# Editing a nanobody against V-type ATP synthase subunit F

The target is V-type ATP synthase subunit F from a Methanomicrobiales archaeon.

Target sequence: MKMAVLGDEDLVWGMMLAGIRKARITKGPDDTREALNEWLRSPEIGVILLAGYAADQVRPFLSTVRKSRRLYPLIIEIRDESRRESNQSDPVGSERMGGTHGEGSHG

Starting nanobody, numbered sequentially along the chain: QVQLVESGGGLVQAGGSLRLSCAASESIFNILSLGWFRQAPGPEREFVATISSSGRNRYYRNSVKGRFTISRDNAKNTVYLQMNNMKPEDTAVYYCAALAEDESSGYDIKIYWGQGTQVTVSS

The predicted pose of the binder on its target:
Amino acid sequence: MKMAVLGDEDLVWGMMLAGIRKARITKGPDDTREALNEWLRSPEIGVILLAGYAADQVRPFLSTVRKSRRLYPLIIEIRDESRRESNQSDPVGSERMGGTHGEGSHG
Amino acid sequence: QVQLVESGGGLVQAGGSLRLSCAASESIFNILSLGWFRQAPGPEREFVATISSSGRNRYYRNSVKGRFTISRDNAKNTVYLQMNNMKPEDTAVYYCAALAEDESSGYDIKIYWGQGTQVTVSS
């Protein structure tokens, strides 16, 4: 039985360095639902670690899953200390303001 | 074969600057994030900086913020670490790393590591 992680780059880096081998960086609510649906069908996955902001974006979907009486996988929400806002407000591909808001707030 | 190739390491005086480069081979498919990690004498490799594939998110270890800048050139599959105002505490082997999806196994992400480049800051 394996663990999987779904969230932003920071969470995925941290969890994969800690040994989790199944991971996905979500691109938005549709992508989050797609990944969860796939992993819900995977008999080898027992635990999904889900970034809190991503869980918030798909709350009705999670409510449906939790009411479905599944034993596996467990979906555990991981609180996002400083990243509840959308990351899409920054210019894509721009290198002009690196590090302005990523200042180690989660550590 | 999938490779990350670092360059730019070496010896620098305290207060000086170095720029590290890391080129990812074109065979690394669907790169999601790139970053730099370092290992001083001791048990663990520590985070230095990461940048998302889109370039939208850049994260830095607190001790390097304001001194180091991560950037990337998508056309060259290359990530850079500009290290300014270097201190002896920055002495370490610096590793480039990438998170990339393995398309054949769905959402199976792999970590790809470079071989490391030594950075030494003399006082």

All structures and effects on binding described here are computed predictions, not laboratory measurements.

## 1. R58S/A97Y

The nanobody's R58, in CDR2, has no stable target contact, while A97, in CDR3, rests against target W13. This mutant is predicted to bind far more weakly than the starting design, which stays as the parent for the next edits. No reliable pose emerges, but tyrosine may be too bulky beside W13.

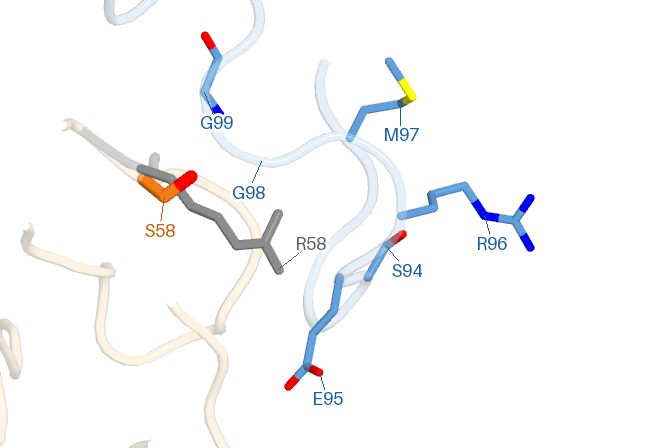
R58S overlaid on the parent's pose near target R96 and M97, with the old side chain gray, the new one orange and target residues blue. Here and below, any dashes link polar atoms that lie close in one sampled model; the discussion ignores those that don't recur across predictions.

## 2. S105N/I111P

In CDR3, S105 makes no lasting contact, whereas I111 lies against target W13, M16 and L17. According to the model, the pair sharply decreases binding. The pose is uncertain, though proline plausibly covers less of this hydrophobic patch and distorts the backbone.

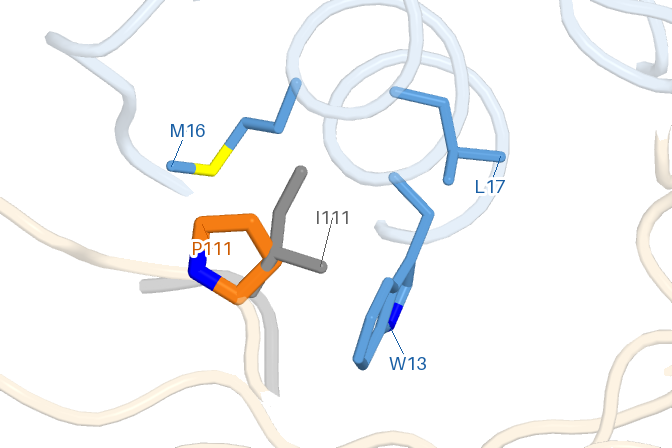
I111P beside target W13, M16 and L17.

## 3. S52V/L99F

S52 in CDR2 grazes target E9, and L99 in CDR3 leans on target W13. The pair is likely a major setback. The model cannot place the mutant confidently; both side chains grow, so crowding is one possible cause.

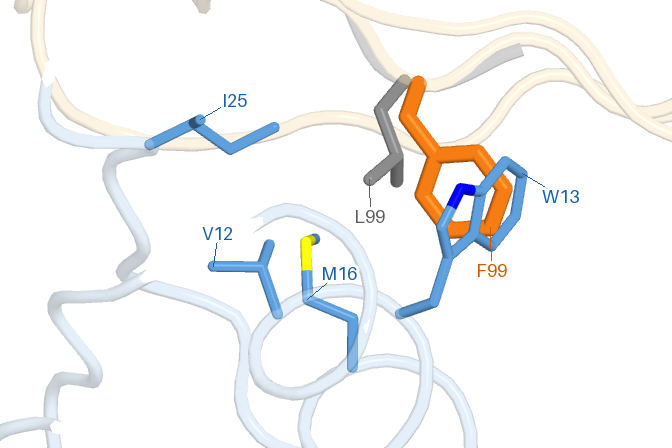
L99F overlaid on the parent's pose, with target V12, W13, M16 and I25.

## 4. S52A/Y107K

S52, at the edge of target E9, becomes alanine. Y107 in CDR3 touches target R24 and E38 and hydrogen-bonds to E34. The predicted call: far better, making this the new parent.

A52 settles against E9, and K107 forms a salt bridge with E34, which may outweigh its closeness to the positive R24. In the shifted pose, binder Y60 meets target P91, and binder I109 gains a backbone-to-backbone hydrogen bond with target A23. Either edit could drive the gain.

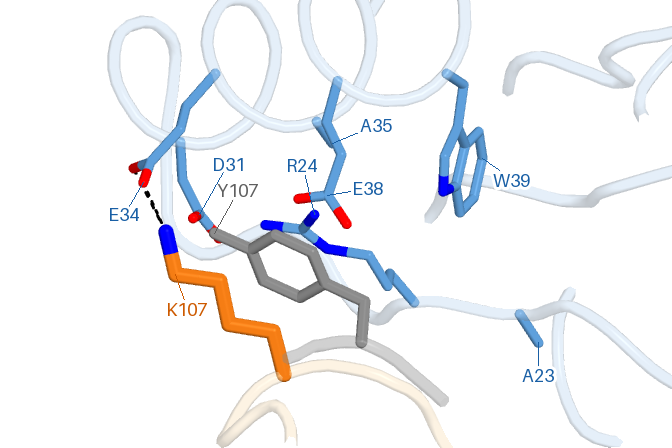
Y107K among target R24, D31, E34 and E38.

## 5. S33F/N57S

S33 in CDR1 touches target E9 and W13, hydrogen-bonding to the latter; N57 in CDR2 only brushes E9. Against the parent, the mutant is expected to bind much more weakly. There is no trustworthy pose, but phenylalanine lacks serine's hydroxyl and probably needs too much room.

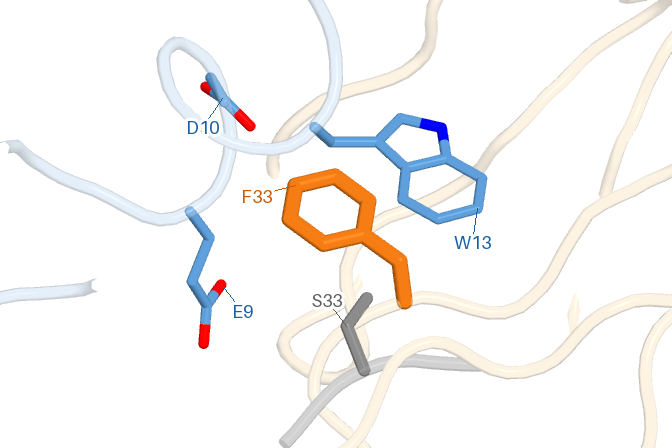
S33F beside target E9, D10 and W13.

## 6. L99Q/D108N

In this parent, L99 contacts target V12 and W13, and D108 in CDR3 forms a salt bridge with target K22. Modelled binding drops steeply. The pose is unresolved, though losing both a hydrophobic side chain and a charge pair could explain the drop.

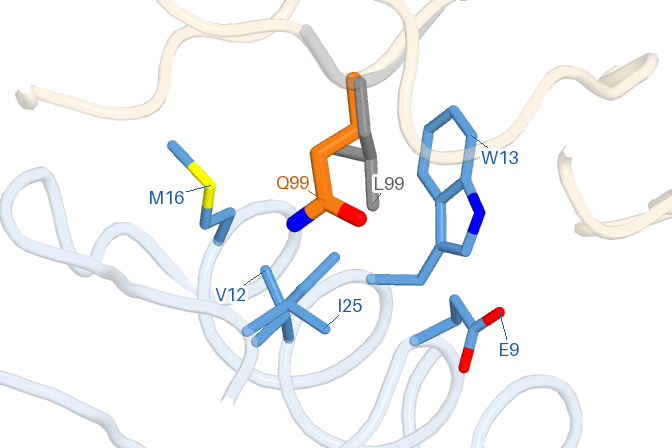
L99Q overlaid on the parent's pose, near target V12 and W13.

## 7. N57Q/L99W

N57 skims target E9, while L99 sits against target V12 and W13. These edits are a large predicted setback. No dependable pose results. Tryptophan is hydrophobic too, so size and shape may also matter at position 99.

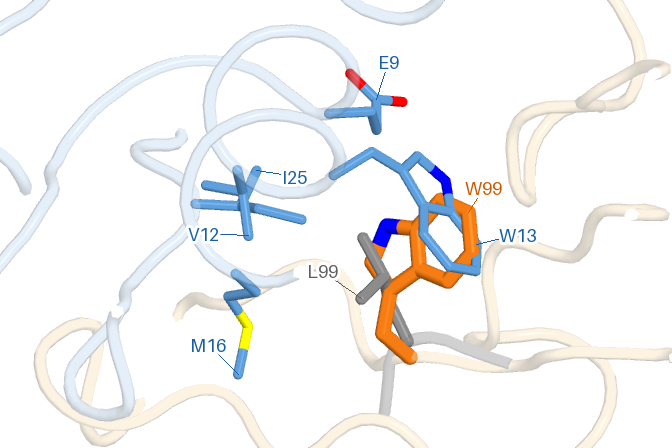
L99W overlaid on the parent's pose, with target V12, W13 and I25.

## 8. R58H/A97V

R58 now lightly touches target S89, D90 and P91, and A97 rests on target W13. The computed call: far worse. H58 holds no stable contact. V97 still meets W13, but the pose moves, separating binder I111 from W13 and binder Y60 from P91. Even valine may be too big here.

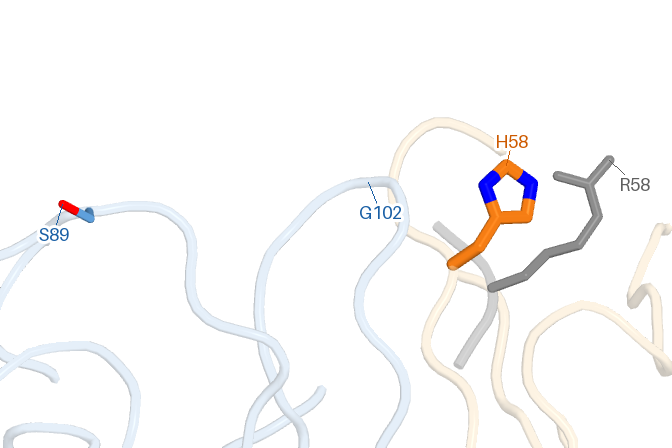
R58H with target S89 and G102.

## 9. L99E/D108N

These edits replace the leucine on target V12 and W13 and the aspartate paired with target K22. The mutant is predicted to bind more weakly than the parent. It docks differently, with E99 hydrogen-bonding to the backbone of target M3 and N108 lacking a steady partner. A charge probably fits poorly in leucine's hydrophobic site.

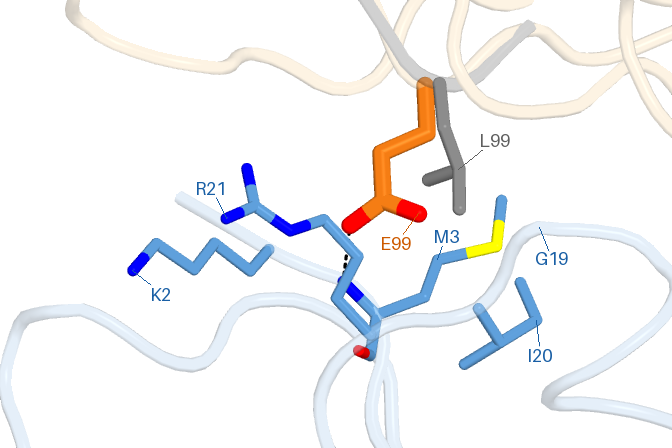
L99E near target K2, M3 and R21, with the parent overlaid on the mutant's pose.

## 10. N57E/K107S

N57 lies just within reach of target E9, while K107 touches target R24 and pairs with E34. According to the model, the edits decrease binding.

E57 puts a negative charge near E9, and S107 only grazes target A23, R24 and E38. Binder L99 slips off target V12, and I109 loses its backbone bond to A23. Repulsion and the missing salt bridge may both contribute.

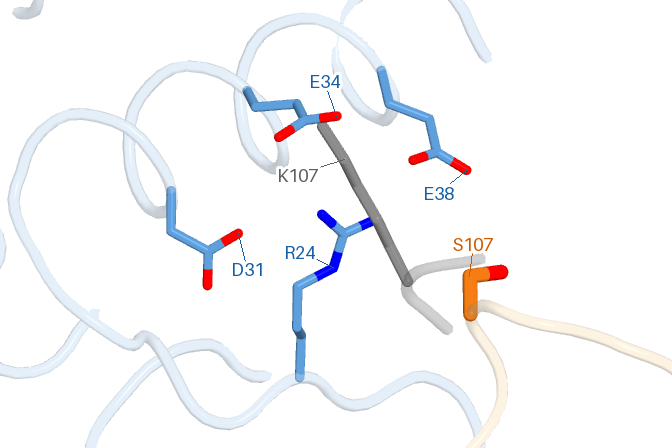
K107S with target R24, D31, E34 and E38.

## 11. L34V/D108E

L34 in CDR1 makes marginal contact with target W13, and D108 pairs with target K22. The mutant is a predicted improvement and becomes the parent. The pose shifts, yet V34 still only brushes W13 and E108 keeps the salt bridge. These contacts do not explain the gain.

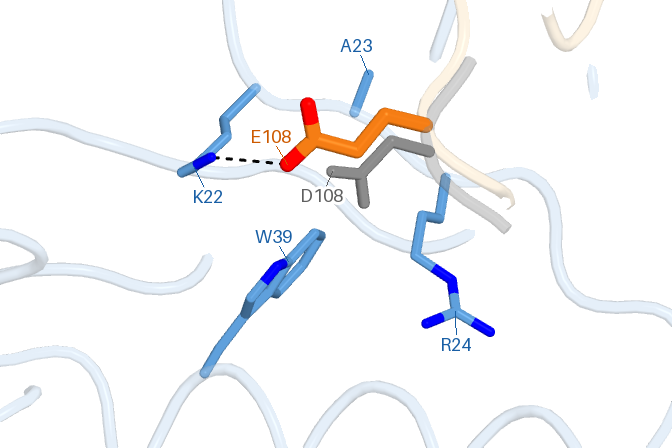
D108E beside target K22, A23 and R24.

## 12. E103R/I111L

E103 in CDR3 has no regular partner, while I111 covers target W13, M16 and L17. The predicted call: about the same, so the parent stays. R103 finds no partner either, and L111 keeps W13 and M16 but not L17. A similar hydrophobic side chain seems tolerable here.

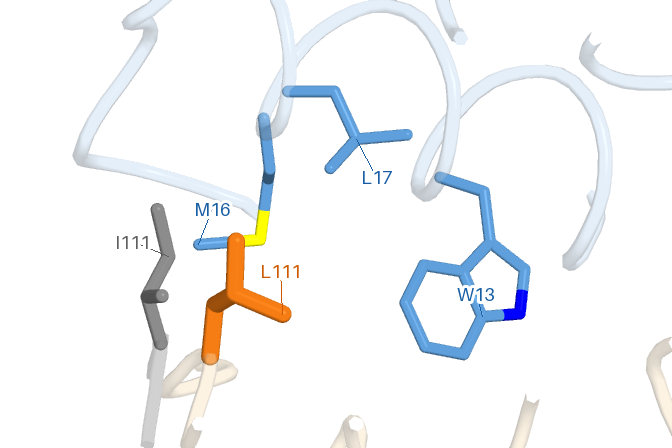
I111L beside target W13, M16 and L17.

## 13. Y59R/L99I

Y59 in CDR2 has no steady contact in this parent, and L99 touches target V12, W13 and I25. The mutant is expected to bind far more weakly.

R59 gains a salt bridge with target D10, but I99 retains only W13, and binder K107 loses the parent's salt bridge to target D31. Isoleucine branches closer to the backbone than leucine and may fill the site less well.

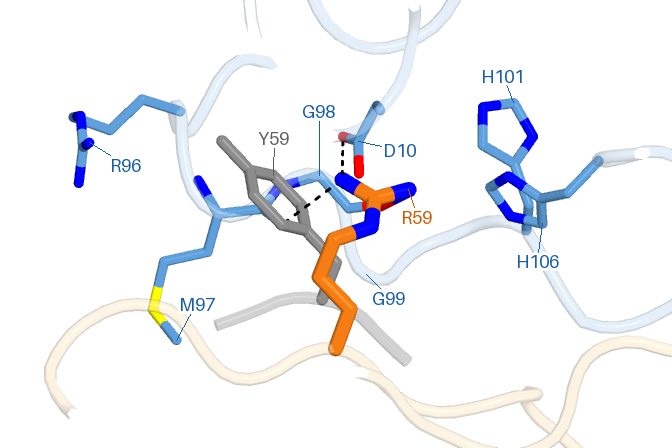
Y59R with target D10, R96 and M97.

## 14. S33H/K107Y

S33 touches target E9 and hydrogen-bonds to W13, while K107 bridges to target D31 and E34. In the model, the edits greatly reduce binding.

H33 hydrogen-bonds to target E9 and D10, but Y107 has no stable contact. Binder L32 also leaves target I25, and binder I109 leaves target M16. The new bonds apparently cannot repay these losses.

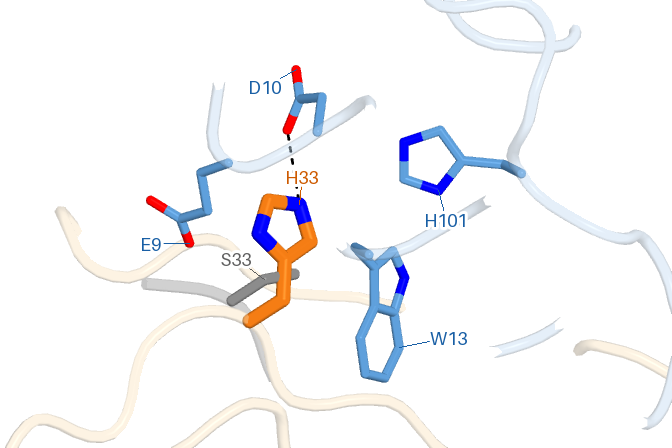
S33H among target E9, D10 and W13.

## 15. L32E/I109L

L32 in CDR1 rests on target I25. I109 in CDR3 spans V12 and M16 on the target's helix and A23, R24 and I25 on its strand. The pair is a predicted setback.

E32 forms a salt bridge with target K27, while binder E101 loses its own. L109 keeps the backbone bond, but it and L99 lose V12, and binder S33 leaves target E9. The mutant seems to sacrifice packing merely to exchange salt bridges.

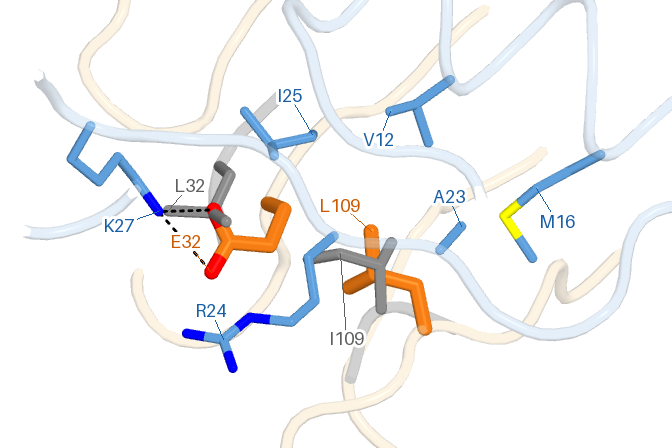
L32E/I109L with target V12, M16, I25 and K27.

## 16. N57R/R58K

Neither CDR2 residue holds a steady target contact in this parent. The computed call: little difference, and the parent is kept. R57 forms salt bridges with target D8 and E9, K58 stays free, and binder L99 gains contact with E9. Charge pairs at the rim may add little because water competes for them.

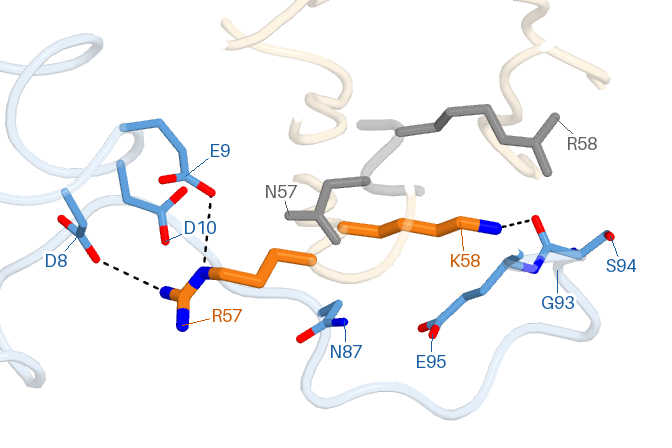
N57R/R58K near target D8, E9 and D10.

## 17. G35I/A97V

G35 in CDR1 scarcely reaches target W13, while A97 sits against it. Predicted binding is far weaker than the parent's. No convincing pose appears, but both edits add bulk that could crowd the tryptophan.

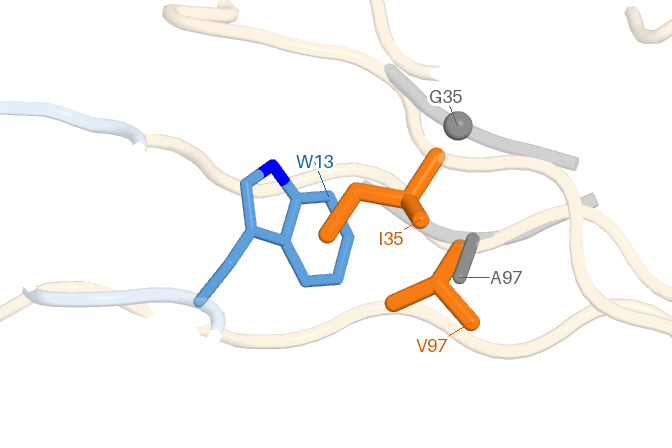
G35I/A97V overlaid on the parent's pose beside target W13.

## 18. A97F/I111V

Both original residues touch target W13, and I111 also reaches M16 and L17. According to the model, binding falls sharply. With no reliable pose the cause is uncertain, though phenylalanine may obstruct W13 while valine covers less surface.

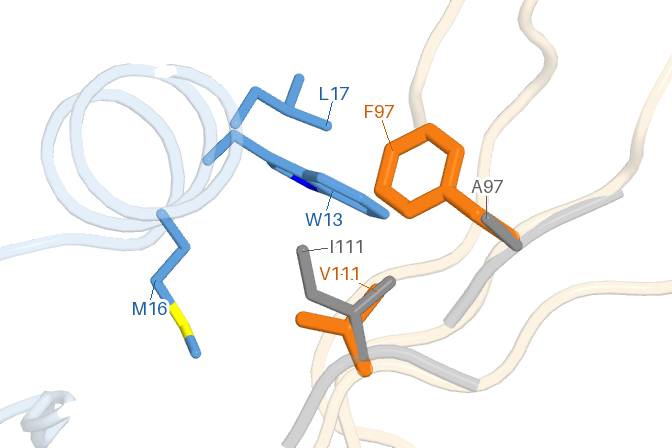
A97F/I111V overlaid on the parent's pose, with target W13, M16 and L17.

## 19. T50N/K107Q

T50 in CDR2 contacts target W13, and K107 pairs with target D31 and E34. The edits are a large predicted setback.

N50 touches target M97 instead, binder F47 meets target R96, and Q107 hydrogen-bonds to target R24. These contacts probably cannot replace the lost tryptophan packing and salt bridges.

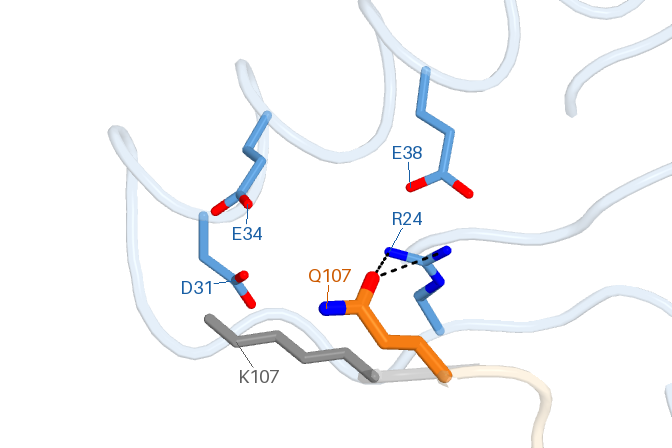
K107Q among target R24, D31 and E34.

## What this target wants from a binder

The best design is mutant 11, carrying L34V/S52A/Y107K/D108E. It is predicted to bind far better than the start, with moderate confidence in its interface.

Final sequence: QVQLVESGGGLVQAGGSLRLSCAASESIFNILSVGWFRQAPGPEREFVATIASSGRNRYYRNSVKGRFTISRDNAKNTVYLQMNNMKPEDTAVYYCAALAEDESSGKEIKIYWGQGTQVTVSS

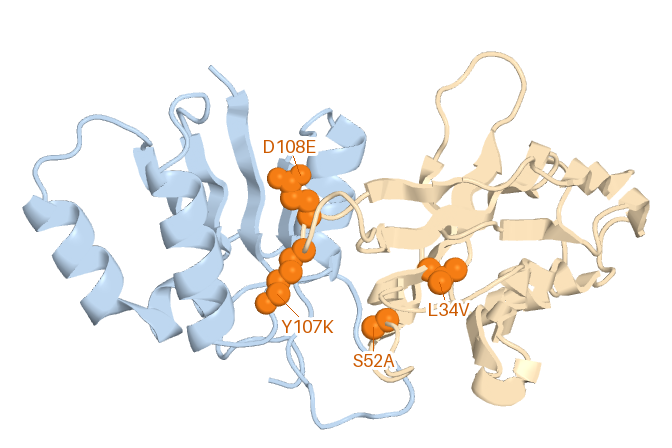
The final complex, with the target pale blue, the binder pale orange and side chains that differ from the start as orange spheres.

The predictions favor a snug, largely hydrophobic surface around the target's W13 helix. Binder S33, F37, T50, A97, L99 and I111 surround W13, while F37, I111 and W113 cover target L17. The preferred side chains are a small hydrogen-bonding serine at 33, alanine at 97, leucine at 99, and isoleucine or leucine at 111.

Along the target's strand, they favor hydrophobic binder residues L32 and I109, with the latter's backbone bonded to target A23. Complementary charges flank this core: binder K107 pairs with target D31 and E34, binder E108 with target K22, and binder E101 with target K27.

The predictions argue against adding bulk near W13, replacing L99, or removing the positive charge at 107, and extra salt bridges alone do not assure a gain. Because every mutant carries two edits, these preferences remain inferences, best supported where several substitutions agree.